# Nanobody mutations against ribosomal protein eL31

The target is large ribosomal subunit protein eL31 from unclassified Candidatus Micrarchaeota.

Target sequence: MERVYTFNLREAYKKPYYKRANYAVRLLRKLVVRHLKSEDVKIDPALAEFVRASGQPKPRVKVKAAKFEGGTVKVQLA

Starting nanobody, numbered sequentially: DVQLVESGGGLVNPGGSLRLSCAASGRTFSRYDMGWFRQAPGKEREFVVAIFATNGTIDAVSLEGRFTISRDNAKNTVYLQINSLRPEDTAVYYCASRPASSSGTIDDVKDVQYWGQGTLVTVSS

Predicted starting complex, target first:
Amino acid sequence: MERVYTFNLREAYKKPYYKRANYAVRLLRKLVVRHLKSEDVKIDPALAEFVRASGQPKPRVKVKAAKFEGGTVKVQLA
Amino acid sequence: DVQLVESGGGLVNPGGSLRLSCAASGRTFSRYDMGWFRQAPGKEREFVVAIFATNGTIDAVSLEGRFTISRDNAKNTVYLQINSLRPEDTAVYYCASRPASSSGTIDDVKDVQYWGQGTLVTVSS
Repeated sequence: MERVYTFNLREAYKKPYYKRANYAVRLLRKLVVRHLKSEDVKIDPALAEFVRASGQPKPRVKVKAAKFEGGTVKVQLA
Repeated sequence: DVQLVESGGGLVNPGGSLRLSCAASGRTFSRYDMGWFRQAPGKEREFVVAIFATNGTIDAVSLEGRFTISRDNAKNTVYLQINSLRPEDTAVYYCASRPASSSGTIDDVKDVQYWGQGTLVTVSS
């Protein structure tokens, strides 16, 4: 079933500037694992690039995610 | 124990807006995921929207963003703003809560721990 999620990535701003982009992507994955209950998370490359670029101005990201048979979760920009 | 009391339901015209409130009792409100479900006559209770303890949100895709949830941890209250109301939105709206955890999800009826009594929203046709 597909849902729209808005995740709060503000914790990434607690990291030094040069670490924020990669930490934001790891935080997004962690939140997806936590809330969709699957370790098998596929983050669309466009979403990962968006999160890396937006780590400065927008700590919230809106995504569309679906959990498939077998437990795979696919996540993309909403 | 957590008690949930909804308010704000009523009769509205199509295209109108309505704001529902859910007052929660309990000292652990900030550690709860909170959500809204609805049940139309003759249908099963269905997920509408929720807000996590982390302040992230989750929406049913079919509702096209017309439903906005927010929480005020200082007031132990969750709000549901419903815009562009349609006759199909007529239902009893239920506040739902569960402790934030990795073992269950607020958008699954069987994982909800506490339910309110519901508030009726009627959209005239």

All structures and outcomes here are computed predictions, untested by experiment.

## Candidate 1: F52Q/I58Q/T105N

F52Q/I58Q/T105N ranks worse than the start, which remains the working design. Originally, F52 in the binder's CDR2 rests against target Y5 and H35, I58 against target R3 and Y5, and T105 in CDR3 against target K37. The candidate cannot be placed reliably, perhaps because polar amides cover that surface poorly.

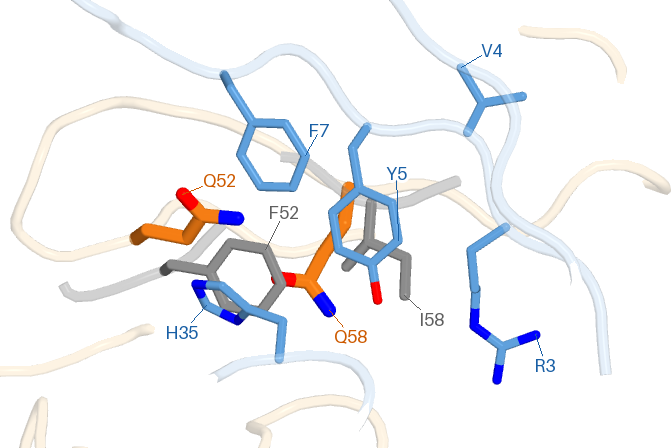
I58Q and F52Q, old side chains gray and new ones orange, with target R3, Y5 and H35 in blue. Throughout, dashed lines are the polar contacts of just the one model drawn; the description keeps to bonds found in a majority of the models.

## Candidate 2: I58V/P99L

I58V/P99L is strongly favored by the calculation and becomes the working design. The smaller V58 still meets target R3 and Y5, while neither residue at 99 makes a lasting contact. Elsewhere, backbone hydrogen bonds form from T54 to target N8 and from A100 to target R34, while that from S102 to target K37 disappears. The loops may have resettled, but neither mutation can be credited alone.

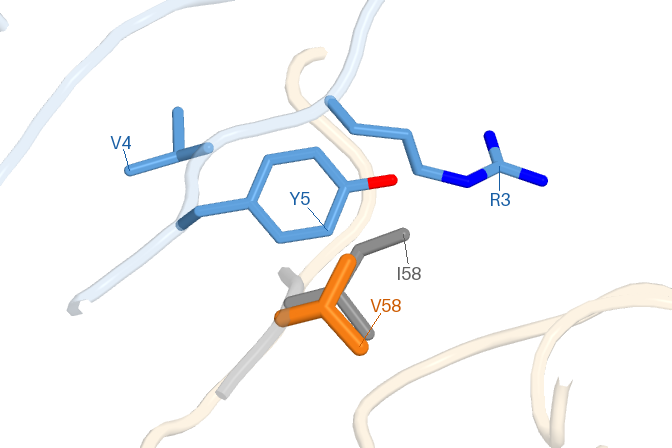
I58V beside target R3, V4 and Y5.

## Candidate 3: F52P/S103T

F52P/S103T ranks far worse. Proline loses the phenyl ring's contact with target Y5 and only grazes target H35. Although T103 reaches target K37, the binder shifts and loses hydrogen bonds to target T6, N8 and R34. Removing the ring while constraining the backbone plausibly unsettles CDR2.

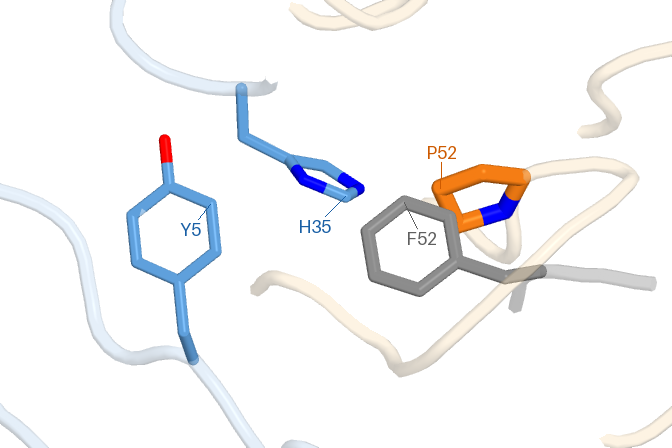
F52P with target Y5 and H35.

## Candidate 4: T54R/D59Y/G104S

The calculation strongly disfavors T54R/D59Y/G104S. R54 gives up the bond to target N8, Y59 keeps the backbone pairing with target V4, and S104 gains a backbone bond to target R34. Other contacts appear, including a salt bridge from D33 to target R34, but T57 and A100 lose hydrogen bonds. The added net positive charge may suit this arginine-rich surface poorly.

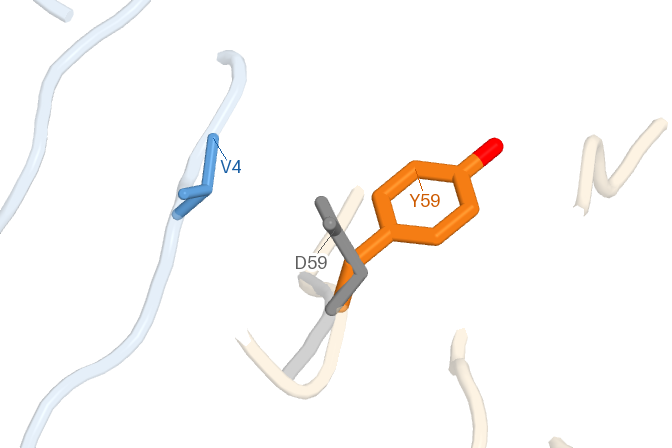
D59Y next to target V4.

## Candidate 5: N55Y/T57D/T105E

N55Y/T57D/T105E ranks far worse. In the working design, N55 bonds through its backbone to target R60, T57 bonds to target T6, and T105 lies against target H35 and K37. No dependable arrangement emerges for the candidate, so its contacts cannot explain the result.

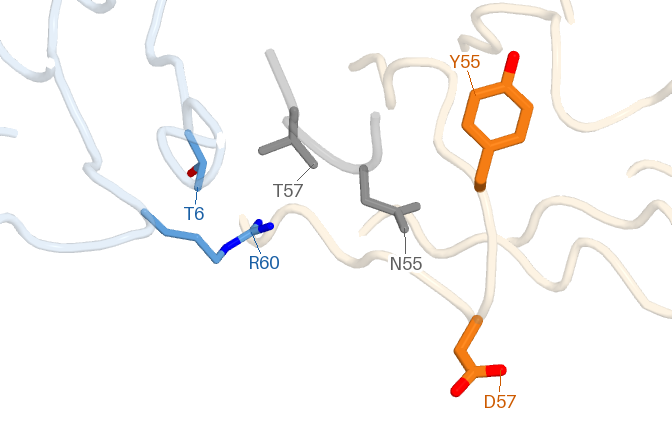
T57D and N55Y overlaid on the earlier design's pose, with target T6 and R60.

## Candidate 6: F52W/G104A/D107T

F52W/G104A/D107T is heavily disfavored. W52 keeps target Y5 and H35 and adds target F7, while A104 only brushes the target. T107 trades the salt bridge with target R3 for a hydrogen bond and packing. A100 also loses its bond to target R34, and T105 leaves target K37. These losses may outweigh any benefit of a larger ring.

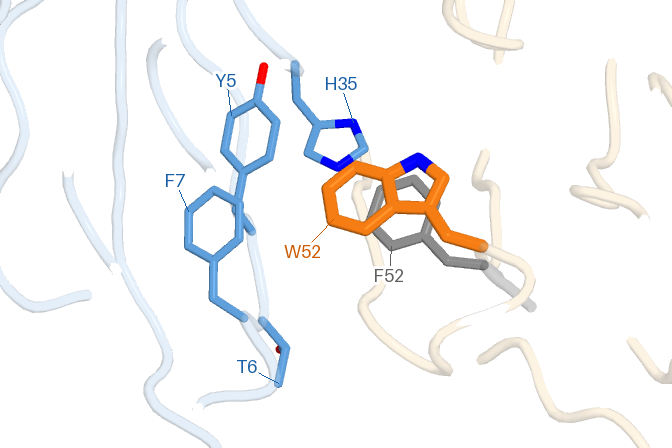
F52W among target Y5, F7 and H35.

## Candidate 7: T57D/S102F

With T57D/S102F, the design ranks far worse. The binder docks differently: D57 leaves target T6, pairs with the backbone of target N8, touches target L31 and forms a salt bridge with target R34. F102 leans on that same arginine, which serine only skimmed. These contacts apparently cannot replace the earlier arrangement.

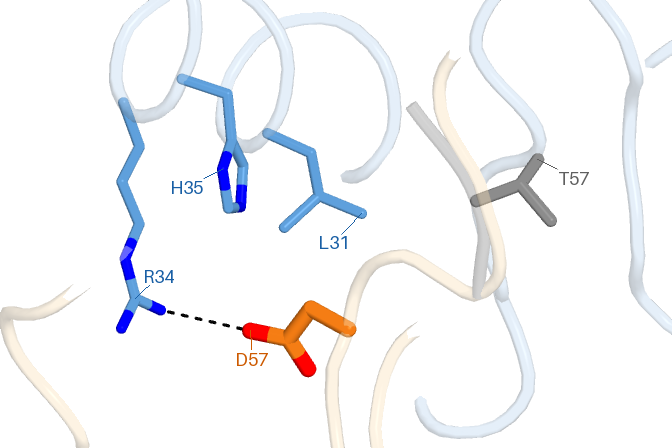
T57D with target L31, R34 and H35, the old binder overlaid on the new pose.

## Candidate 8: F52T/T105H/D111Q

F52T/T105H/D111Q is strongly disfavored. It removes the ring beside target Y5 and H35, enlarges the residue against target H35 and K37, and neutralizes a salt-bridge partner of target K37. Any of these could matter, but the binder's placement is too uncertain to tell.

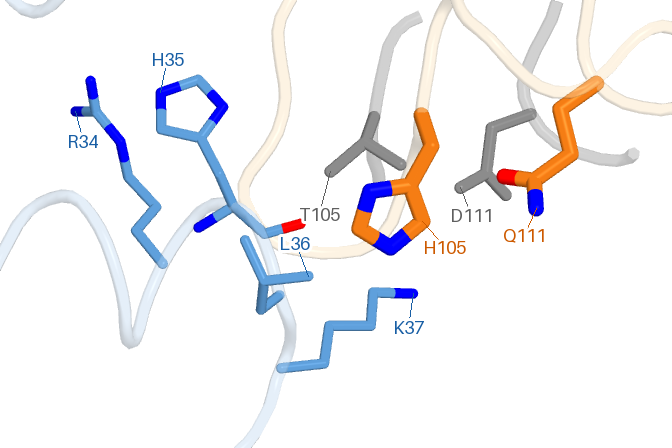
T105H and D111Q with target R34, H35 and K37.

## Candidate 9: F52L/T57S

F52L/T57S ranks far worse. L52 touches target H35 but no longer target Y5. S57 retains the backbone pairing with target T6 yet loses threonine's additional hydrogen bond there. Both mutations are chemically mild, which suggests that shape matters here as well as polarity.

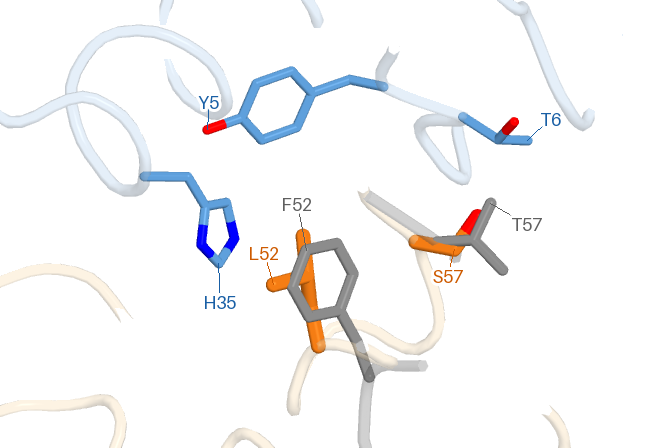
T57S and F52L near target Y5, T6 and H35.

## Candidate 10: F52W/A100L

The calculation disfavors F52W/A100L. Tryptophan again adds target F7, but L100 exchanges the backbone bond to target R34 for glancing contacts, and T57 loses its additional bond to target T6. The extra bulk may nudge both loops out of good bonding geometry.

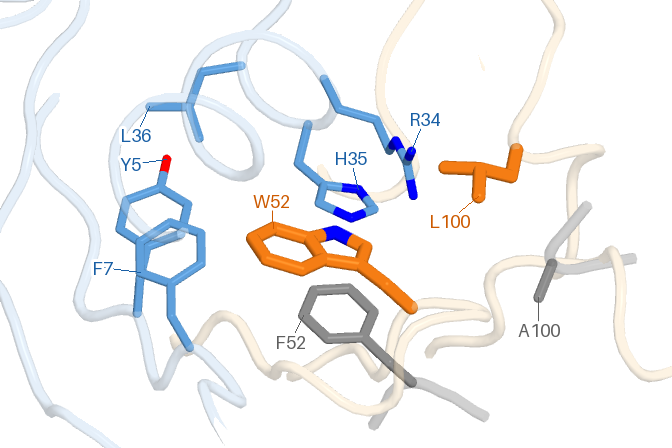
F52W and A100L with target Y5, F7, R34 and H35.

## Candidate 11: G56S/T57Y

G56S/T57Y ranks far worse. Where glycine hardly met the target, S56 contacts target F7 and bonds to the backbone of target N8. Y57 keeps its backbone pairing and lies against target T6 and R60, without threonine's additional bond. Meanwhile A100 loses its bond to target R34 and T105 leaves target K37, so gains in CDR2 may come at CDR3's expense.

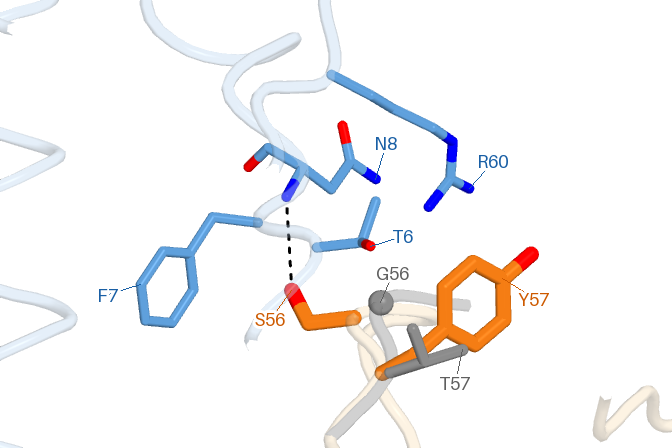
T57Y and G56S beside target T6, F7, N8 and R60.

## Candidate 12: D59Y/G104P

D59Y/G104P is heavily disfavored by the calculation. Y59 preserves the backbone pairing with target V4, and P104 loses glycine's faint contact with target R34. Binder E64 gains a salt bridge with target K62, but A100 loses its bond to target R34. A stiffened CDR3 or the missing charge at 59 could be responsible.

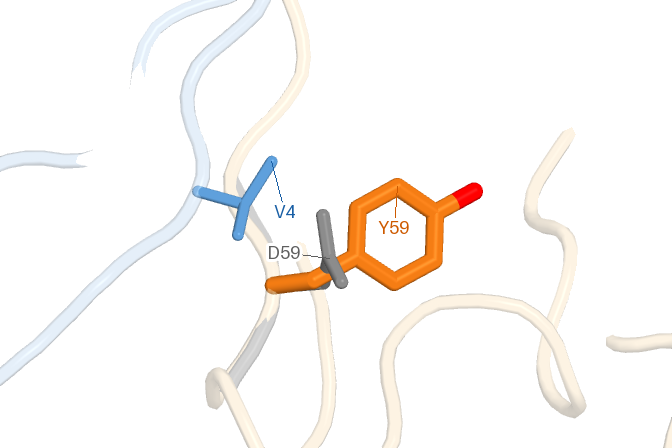
D59Y alongside target V4.

## Candidate 13: T54D/N55G/T57D

T54D/N55G/T57D ranks better and is carried into the working design. D54 and G55 keep the backbone bonds to target N8 and R60, respectively. D57 preserves threonine's bonding to target T6 and adds a salt bridge with target R60, a plausible though unisolated source of the gain. T57D also appears in candidates 5 and 7, so its value seems to depend on the accompanying mutations.

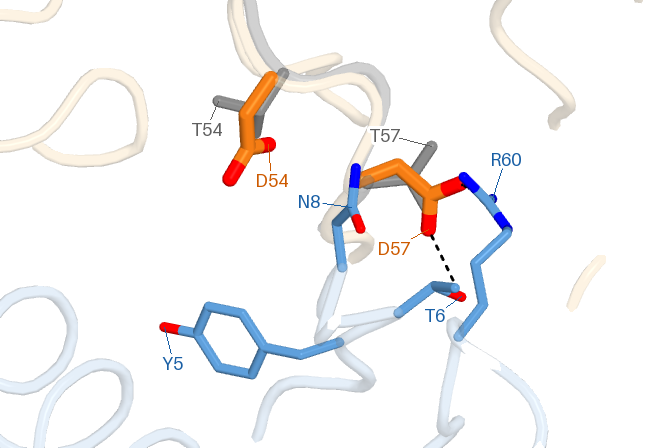
T57D and T54D with target T6, N8 and R60.

## Candidate 14: G56N/D108E

G56N/D108E ranks worse than the new working design. N56 gains contact with target F7 and a bond to the backbone of target N8, while D54 switches from that residue to target R34 and H35. The longer E108 loses the salt bridge with target K37 despite keeping its charge, and A100 and T105 also lose contacts. As in candidate 11, filling position 56 coincides with losses in CDR3.

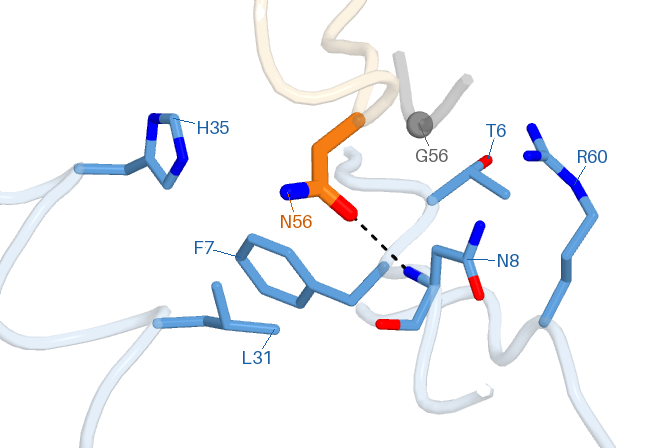
G56N near target T6, F7 and N8.

## Candidate 15: D33W/G56W/V58M

The calculation strongly disfavors D33W/G56W/V58M. Tryptophans replace small residues at the edge of contact, D33 near target R34 and G56 near target T6, N8 and R60. Methionine lengthens the side chain against target R3 and Y5. Crowding is possible, but there is no trustworthy pose to confirm it.

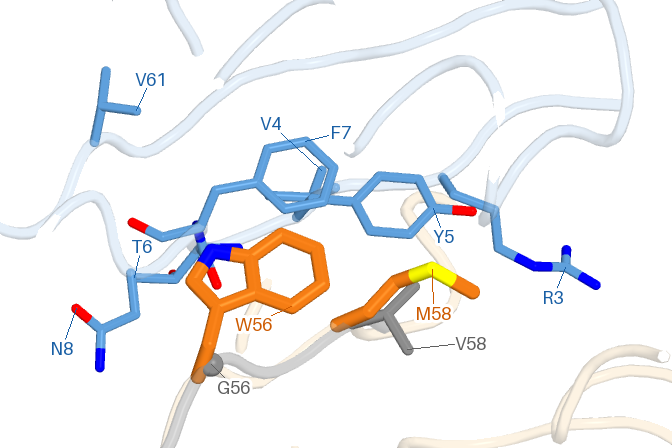
G56W and V58M overlaid on the earlier design's pose, with target R3, Y5, T6 and N8.

## Candidate 16: F52W/A100V/D107S

F52W/A100V/D107S ranks worse. W52 again reaches target F7, but V100 loses the backbone bond to target R34, and S107 offers target R3 a hydrogen bond in place of a salt bridge. T105 leaves target H35, and binder K110 approaches target K37, where the like charges may repel.

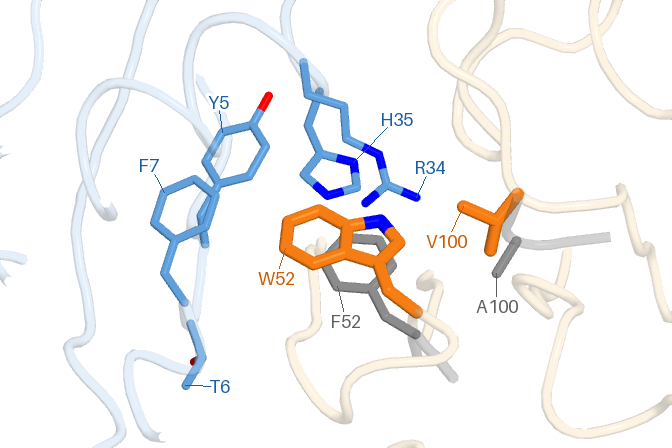
F52W and A100V among target Y5, F7, R34 and H35.

## Final design: T54D/N55G/T57D/I58V/P99L

Candidate 13, which includes the mutations of candidate 2, is the best overall. It ranks far better than the start, and its interface is predicted with confidence.

Final sequence: DVQLVESGGGLVNPGGSLRLSCAASGRTFSRYDMGWFRQAPGKEREFVVAIFADGGDVDAVSLEGRFTISRDNAKNTVYLQINSLRPEDTAVYYCASRLASSSGTIDDVKDVQYWGQGTLVTVSS

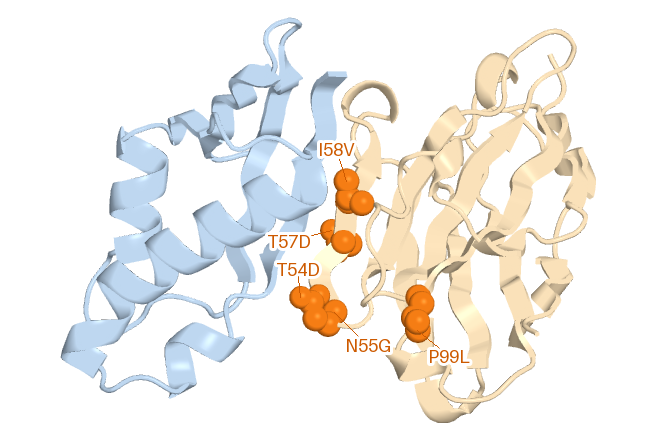
The final complex, target pale blue and binder pale orange, with side chains changed from the start as orange spheres.

The predictions favor a CDR2 that runs along the target's strand, with binder positions 57 and 59 pairing backbone to backbone with target T6 and V4. Around that pairing they favor moderately sized nonpolar side chains: phenylalanine at 52 against target Y5 and H35, and valine at 58, introduced with L99, against target R3 and Y5. Framework residues F47 and V61 also cover target R3.

They also favor acidic partners for the target's basic residues: D57, alongside D54 and G55, for target R60, D107 for target R3, and D108 and D111 for target K37. Small residues suit the end of the target's helix, where A100 bonds through its backbone to target R34 and T105 rests on target H35 and K37.

The calculation argues against replacing F52, enlarging G56, A100 or G104, and removing interface aspartates. These are inferences, since every candidate combines mutations, but added contacts repeatedly rank worse when existing hydrogen bonds or salt bridges are lost with them.